Antibody Fv variants against a Nocardioides TY-Chap domain-containing protein

The target, a TY-Chap domain-containing protein from unclassified Nocardioides (possibly a single domain of it): MGNGWQAFGHRLLRELSELPVGASLLVSEPDPEPSPAPARKWWQFTANRPRAVPGCYLQFQRWEEVVRAECVSGAYRVVSESAHAELMALGWSDPATQPARWGTDNYVYDADPDELEPLADLCVQSLELIGAKADAAWTWRVTGSA

The starting Fv, numbered sequentially along each chain: VH: QVQLQQSGPGLVKPSGTLSLTCAVSGASIIGSHQWSWVRQSPGRGLEWIGGITSDRITYYSPSLKSRVTMSVDQPKNQFSLHLTSVTAADTAVYYCARLNAFYFYWGQGTLVTVSS VL: DIQLTQSPSSLSVSVGDRVTITCRASQAISKLVAWYQQKPGKAPKLLLYAVDKLRSGVPSRFSGSGSGTDFTLTISSLQPEDFATYYCQHNNLLIFFGGGTKVEIK

This is the structural model for those sequences.
């Protein structure tokens, strides 16, 4: 049990390690409706309106000195109080109190580009906490810098 | 690579205030990490003092909470510790550190002696 | 309030010995458990995080295990550079350290 998460984590680490400065990565579980990235309109090319509970997702922005990770929050799907508390202990910023200038209602975690392995581990644990399935048909999309 | 550079006086008088600053380079202090202070008495164990996030949420050790404050100076990319009413029991090596989800990345440490 | 009790507080061993250090929590805790090695005059150095994940560059003779209240660091065959003090840590918004285990040459 959990073997799919090992493969997922390995792939996530590879994708993050290869992510160019200025690019973004979106990693999504399937859902019946496209899930808009909160405040990330530059990659949203269809005008889908959020109406259903989206599948779980992570998104990443690579900058020169930081990788910003986002994990889908209670703004878009049910996150239990116990899951929220564990995400806070992992070090995610609380969506309710984080700076509005970050432009997102998701959990945010900024990682050093030299520490991508613990970032991948954090993200896997976080997906498990919010009920994601390792064997889902995950999509992996890199955008930006183009 | 993230670098943590500590500064502050190595000698503090009893009843005074211990003040230390940690300058961060190679990463922005605005991130979601916790910026922390840990101390260690000579020949003794590690004691977490507290931490502060970039959005200024503080977490303090319950045993030190009444005497400790922490702050972030975003323009200087620094964070600071203030410990009031010090006694000889506060003599220790003080480490600044960055906490990711799982573990600390440590500064080099500064011995602070509380002595008259 | 969570307390971490390390045992033993010290031990005297020879190169090649298998070393086992335990960290016991006063109540069940999550797997946000890390282990550090510290040599005199140096900052602690991370060995393991998340109970059993080895930091890049740390020799594979170091391993970790545990859940609930009991966590263990194992050195499978002690080397001369492994004489040091070892600390466990738990993160639950507040940070808790074990009291340390000094590993000395016999």
């Amino acid at each position: 049990m959990g073997n799919g998460w090992q493969a997922f984590g390995h792939r996530l680490l590879r994708e993050l390690s290869e992510l160019p400065v200025g690019a973004s990565l979106l990693v999504s579980e399937p859902d019946p409706e496209p899930s808009p990235a909160p405040a990330r309109k530059w990659w949203q090319f269809t005008a889908n309106r959020p109406r259903a509970v989206p599948g779980c997702y992570l998104q990443f922005q690579r900058w020169e000195e930081v990788v910003r990770a986002e994990c889908v929050s209670g703004a878009y799907r049910v996150v239990s109080e116990s899951a929220h508390a564990e995400l806070m202990a992992l070090g995610w910023s609380d969506p309710a109190t984080q700076p509005a200038r970050w432009g997102t209602d998701n959990y945010v975690y900024d990682a050093d580009p030299d520490e991508l392995e613990p970032l991948a581990d954090l993200c896997v644990q976080s997906l498990e906490l919010i009920g994601a399935k390792a064997d889902a048909a995950w999509t992996w999309r890199v955008t930006g810098s183009a | 690579q993230v670098q943590l550079q500590q500064s502050g006086p190595g000698l503090v008088k009893p009843s005074g205030t211990l003040s230390l600053t940690c300058a961060v380079s190679g990463a922005s202090i605005i991130g979601s990490h916790q910026w922390s202070w840990v101390r260690q008495s000579p020949g003794r164990g590690l004691e977490w003092i507290g931490g502060i996030t970039s959005d200024r949420i503080t977490y303090y050790s319950p045993s030190l909470k009444s005497r400790v404050t922490m702050s972030v100076d975003q323009p200087k990319n620094q964070f600071s510790l203030h410990l009031t009413s010090v006694t000889a029991a506060d003599t220790a090596v003080y480490y600044c550190a960055r906490l990711n989800a799982f573990y600390f990345y440590w500064g080099q440490g500064t011995l602070v002696t509380v002595s008259s | 309030d969570i307390q971490l009790t390390q045992s033993p507080s010290s031990l005297s061993v020879s190169v090649g010995d298998r070393v086992t250090i335990t960290c016991r929590a006063s109540q069940a805790i999550s797997k946000l458990v890390a282990w550090y090695q510290q040599k005199p005059g140096k900052a602690p150095k991370l060995l393991l995080y998340a109970v059993d994940k080895l930091r890049s560059g740390v020799p594979s003779r170091f391993s970790g295990s545990g859940s609930g209240t009991d966590f263990t660091l194992t050195i499978s065959s002690l080397q001369p550079e492994d004489f040091a003090t070892y600390y466990c840590q738990h993160n639950n918004l507040l940070i808790f350290f074990g009291g340390g285990t000094k590993v000395e040459i016999k």

All structures and binding effects here were computed, not measured.

1. When it came to heavy-chain F102L with light-chain K53Y, predicted binding got far worse. In CDR-H3, F102 had rested against target L90, P118, D121, L122 and Q125, while K53 in CDR-L2 had formed a salt bridge with target D121. The variant could not be placed reliably. A smaller side chain on that helical patch and a lost positive charge were both plausible causes, so the starting design remained the incumbent.

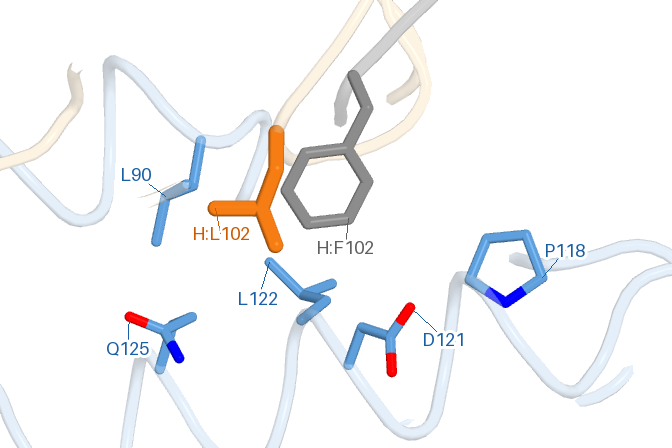
Heavy-chain F102L is shown with target L90, P118, D121, L122 and Q125, with the old side chain gray, the new one orange and target residues blue. Dashes in these pictures mark polar contacts in a single prediction; the text follows the consensus of the predictions, so the two can differ.

2. Heavy-chain G26L seemed to enhance predicted affinity and was carried forward. Neither residue at this CDR-H1 position made steady contact with the target. Elsewhere, heavy-chain H33 gained a hydrogen bond to target E115, and heavy-chain A101 lost contact with target L122. Replacing a flexible glycine may have influenced the loop's shape, but the contacts gave no clear explanation.

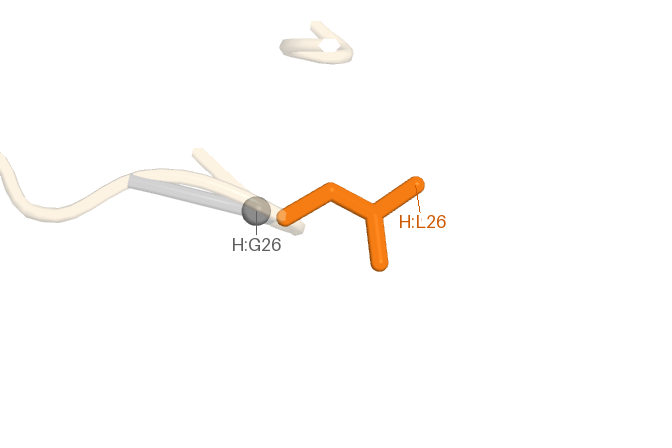
Heavy-chain G26L is shown with the old binder laid onto the new pose and no target residue close enough to draw.

3. Heavy-chain G31E was evaluated, and the computed call was strongly unfavorable. The CDR-H1 glycine had only grazed target D110, and the glutamate variant had no dependable pose. With target E65 also nearby, charge repulsion was a reasonable suspect.

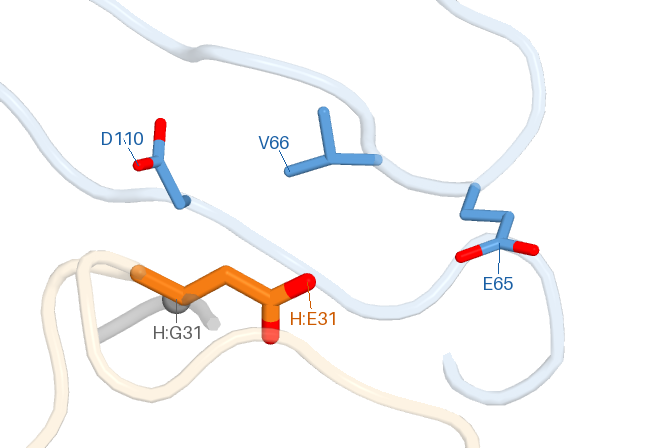
Heavy-chain G31E is shown with target E65, V66 and D110.

4. With heavy-chain S32D, modelled binding got much worse. This CDR-H1 serine had lain against target strand residues Y109 and D110, hydrogen bonding to the D110 backbone through both its side chain and its own backbone. No trustworthy pose emerged with aspartate, which is larger, negatively charged and normally unable to donate the hydroxyl's hydrogen bond.

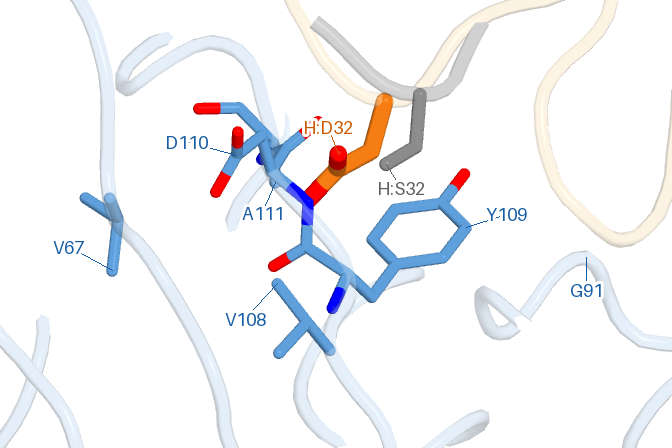
Heavy-chain S32D is shown laid onto the earlier design's pose, with target V67, G91, V108, Y109, D110 and A111.

5. Heavy-chain H33N appeared to diminish predicted affinity sharply. The CDR-H1 histidine had contacted target A111 and D112 and hydrogen bonded to target E115. Asparagine can also donate hydrogen bonds, but it may have lacked the ring's reach and surface. That stayed a guess, since the variant's placement was uncertain.

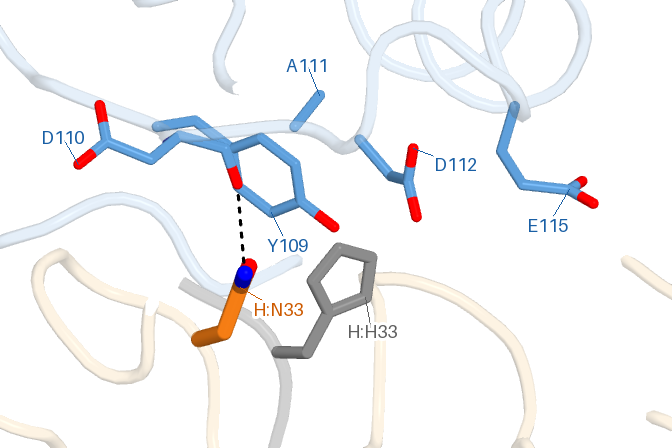
Heavy-chain H33N is shown with target Y109, D110, A111, D112 and E115.

6. For heavy-chain N100I, the computed call was neutral. This CDR-H3 position traded a hydrogen bond to target E115 for nonpolar contact with target P118. Heavy-chain H33 gained packing and a hydrogen bond with target Y109, and light-chain S30 reached target E86. However, heavy-chain A101 lost its backbone hydrogen bond to Y109, and heavy-chain F102 and Y103 came off P118. Gains and losses apparently cancelled, and the incumbent kept N100.

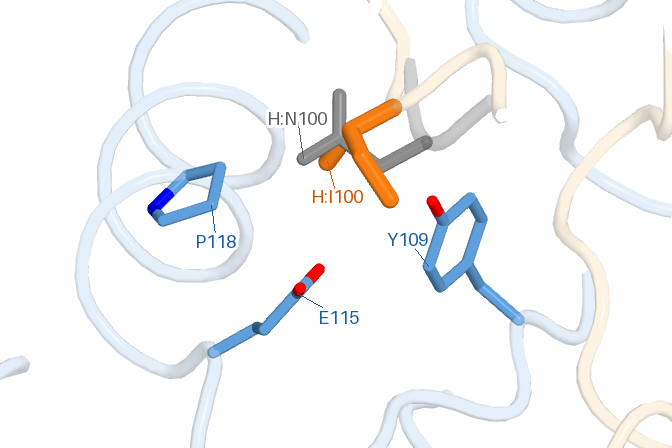
Heavy-chain N100I is shown with target Y109, E115 and P118.

7. As for heavy-chain G31S, predicted binding got worse. Serine sat more firmly against target D110 than glycine had, and heavy-chain H33 gained a hydrogen bond to that residue's backbone. But heavy-chain S32 lost its backbone pairing with D110, and heavy-chain H33 and N100 both lost their hydrogen bonds to target E115. The modest new contact probably did not pay for that disruption.

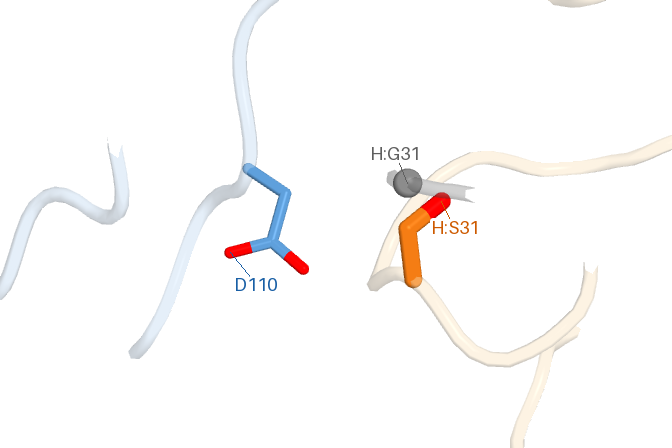
Heavy-chain G31S is shown with target D110.

8. Heavy-chain G31L seemed to raise modelled affinity, and it joined G26L in the incumbent. Where glycine had only brushed target D110, leucine packed against target V66, A111 and D112. Hydrogen bonds from heavy-chain H33 to target E115 and from the heavy-chain A101 backbone to target Y109 were lost. The likely compensation was burial of the nonpolar V66 and A111 surface, for which serine was too small and glutamate too polar.

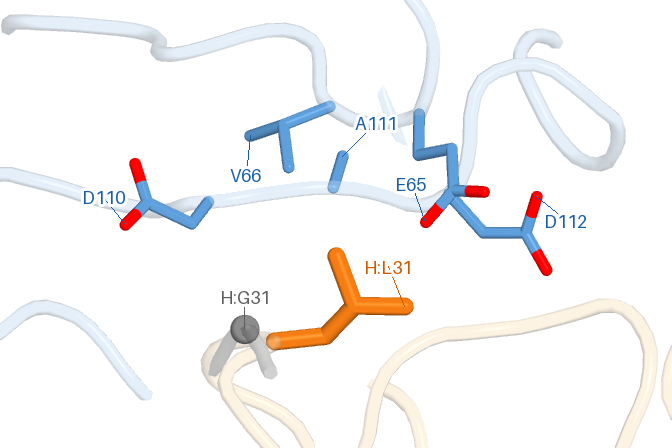
Heavy-chain G31L is shown with target E65, V66, D110, A111 and D112.

9. Light-chain L93R came out neutral for predicted binding. The CDR-L3 leucine had touched target A89, and arginine touched both M88 and A89 without forming a salt bridge. Its long aliphatic stem presumably stood in for leucine. The incumbent retained L93.

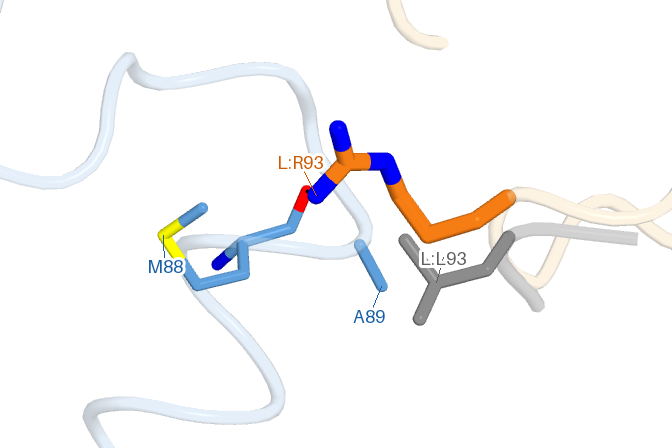
Light-chain L93R is shown with target M88 and A89.

10. With heavy-chain S32A, computed binding got worse. Alanine only skimmed target D110, losing serine's packing and its hydrogen bonds to the strand, and heavy-chain R98 lost its salt bridge to target D112. New contacts from heavy-chain A101 to target Y109, heavy-chain Y105 to target E115 and light-chain L32 to target A89 did not make up the difference. Alongside S32D, this suggested a need for a small hydrogen bond donor.

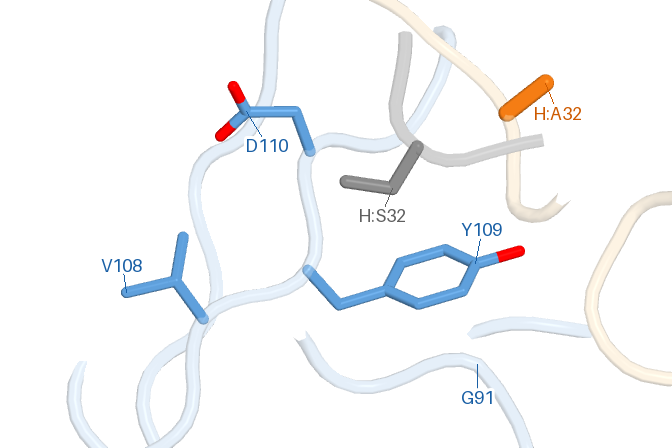
Heavy-chain S32A is shown with target G91, V108, Y109 and D110.

11. Heavy-chain R98S with heavy-chain Y103V appeared to cut predicted affinity severely. In CDR-H3, R98 had formed salt bridges with target D112 and E115, and Y103 had rested on target P118. The variant had no reliable pose. Losing the charge facing that acidic loop could have been responsible, as could losing the ring against proline.

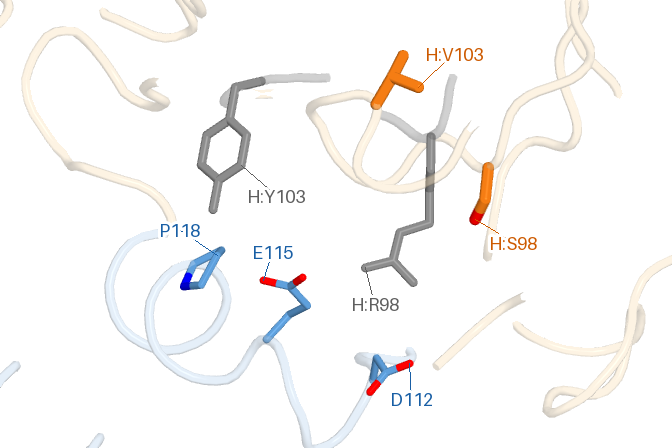
Heavy-chain R98S and Y103V are shown with target D112, E115 and P118.

12. Heavy-chain H33Y with heavy-chain I57S drew a favorable computed call, and both entered the incumbent. By then, H33 had only glancing contact with target Y109 through D112 and with E115. Tyrosine packed on D112 and hydrogen bonded to its backbone and to E115, plausibly helped by a longer reach than histidine or asparagine. Position 57 in CDR-H2 made no steady target contact as either residue. The contacts pointed toward H33Y, but neither change was tested alone.

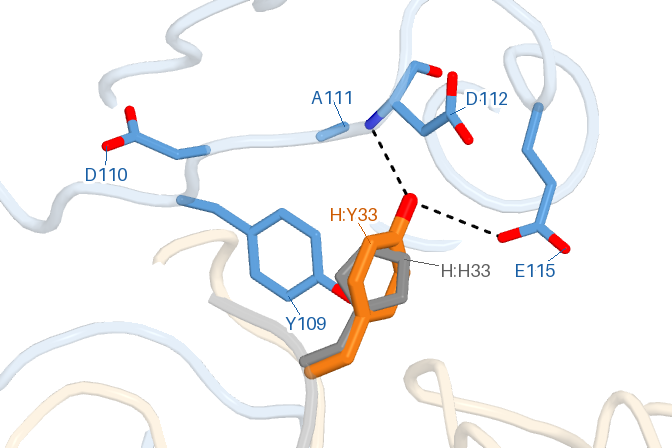
Heavy-chain H33Y is shown with target Y109, D110, A111, D112 and E115.

13. When it came to light-chain K53W, predicted binding got far worse. Lysine had formed salt bridges with target helix residues E117 and D121, whereas tryptophan found no lasting contact. The pose shifted, breaking the heavy-chain links from S32 to target Y109, Y33 to target E115 and R98 to target D112. As the earlier variant containing K53Y had hinted, an aromatic ring seemed a poor substitute for charge here.

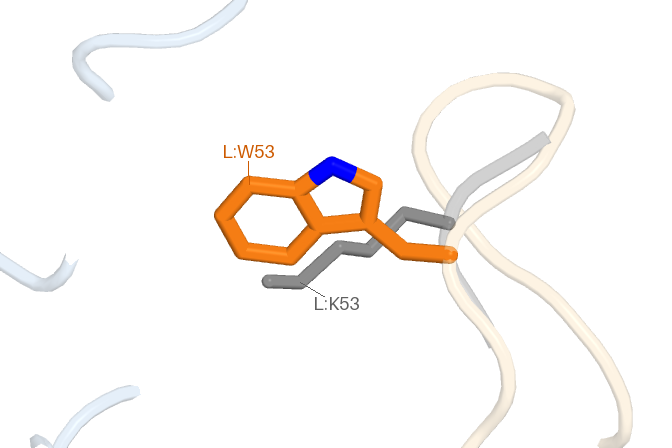
Light-chain K53W is shown with the old binder laid onto the new pose and no target residue close enough to draw.

14. Heavy-chain L26G with light-chain A50L seemed to lower modelled affinity greatly. Position 26 went from grazing target D112 to grazing target E65. In CDR-L2, A50 had just reached target Q125, while leucine pressed against D121 and Q125. Light-chain L93 gained contact with target M88, but heavy-chain S32 lost its hydrogen bond to target Y109, and heavy-chain N100 lost its contacts with target E115 and P118. Undoing an earlier gain, crowding a polar helix surface, or both could have been the cause. The incumbent stood.

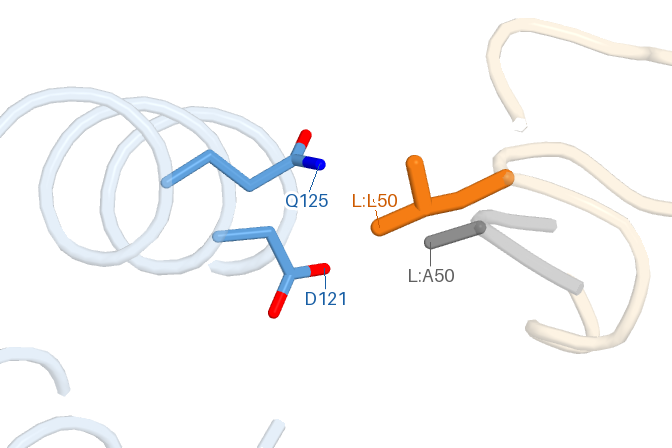
Light-chain A50L is shown with target D121 and Q125.

The best design was variant 12, carrying heavy-chain G26L, G31L, H33Y and I57S. It had a confidently modelled interface and was predicted to bind far better than the start.

Its sequence: VH: QVQLQQSGPGLVKPSGTLSLTCAVSLASIILSYQWSWVRQSPGRGLEWIGGITSDRSTYYSPSLKSRVTMSVDQPKNQFSLHLTSVTAADTAVYYCARLNAFYFYWGQGTLVTVSS VL: DIQLTQSPSSLSVSVGDRVTITCRASQAISKLVAWYQQKPGKAPKLLLYAVDKLRSGVPSRFSGSGSGTDFTLTISSLQPEDFATYYCQHNNLLIFFGGGTKVEIK

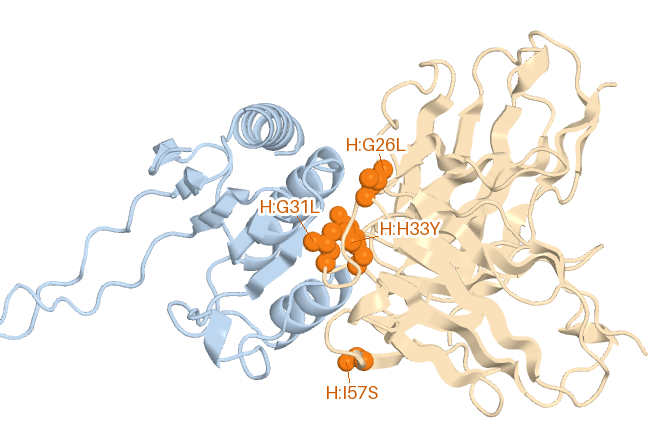
The whole final complex is shown with the target pale blue, the binder pale orange and side chains differing from the start as orange spheres.

Against this target, the predictions favored positive charge facing the acidic patches: heavy-chain R98 at target D112 and E115, and light-chain K53 at target E117 and D121, with light-chain Y49 also hydrogen bonding to D121. Along the target strand, they favored a nonpolar heavy-chain L31 over V66 and A111, and a small hydroxyl at heavy-chain S32 for the D110 backbone. Beside these, heavy-chain Y33 supplied a long donor for D112 and E115. Heavy-chain F102 and Y103 provided rings against the target helix around P118, though neither was changed alone. Leucine was also preferred at heavy-chain 26 for unclear reasons, while heavy-chain 100 and light-chain 93 each tolerated a different side chain.

The predictions argued against acidic residues at heavy-chain 31 or 32, serine at 31, alanine at 32, asparagine at 33, and an aromatic in place of light-chain K53. Extra bulk at light-chain 50 was suspect, but it was only tested alongside another change.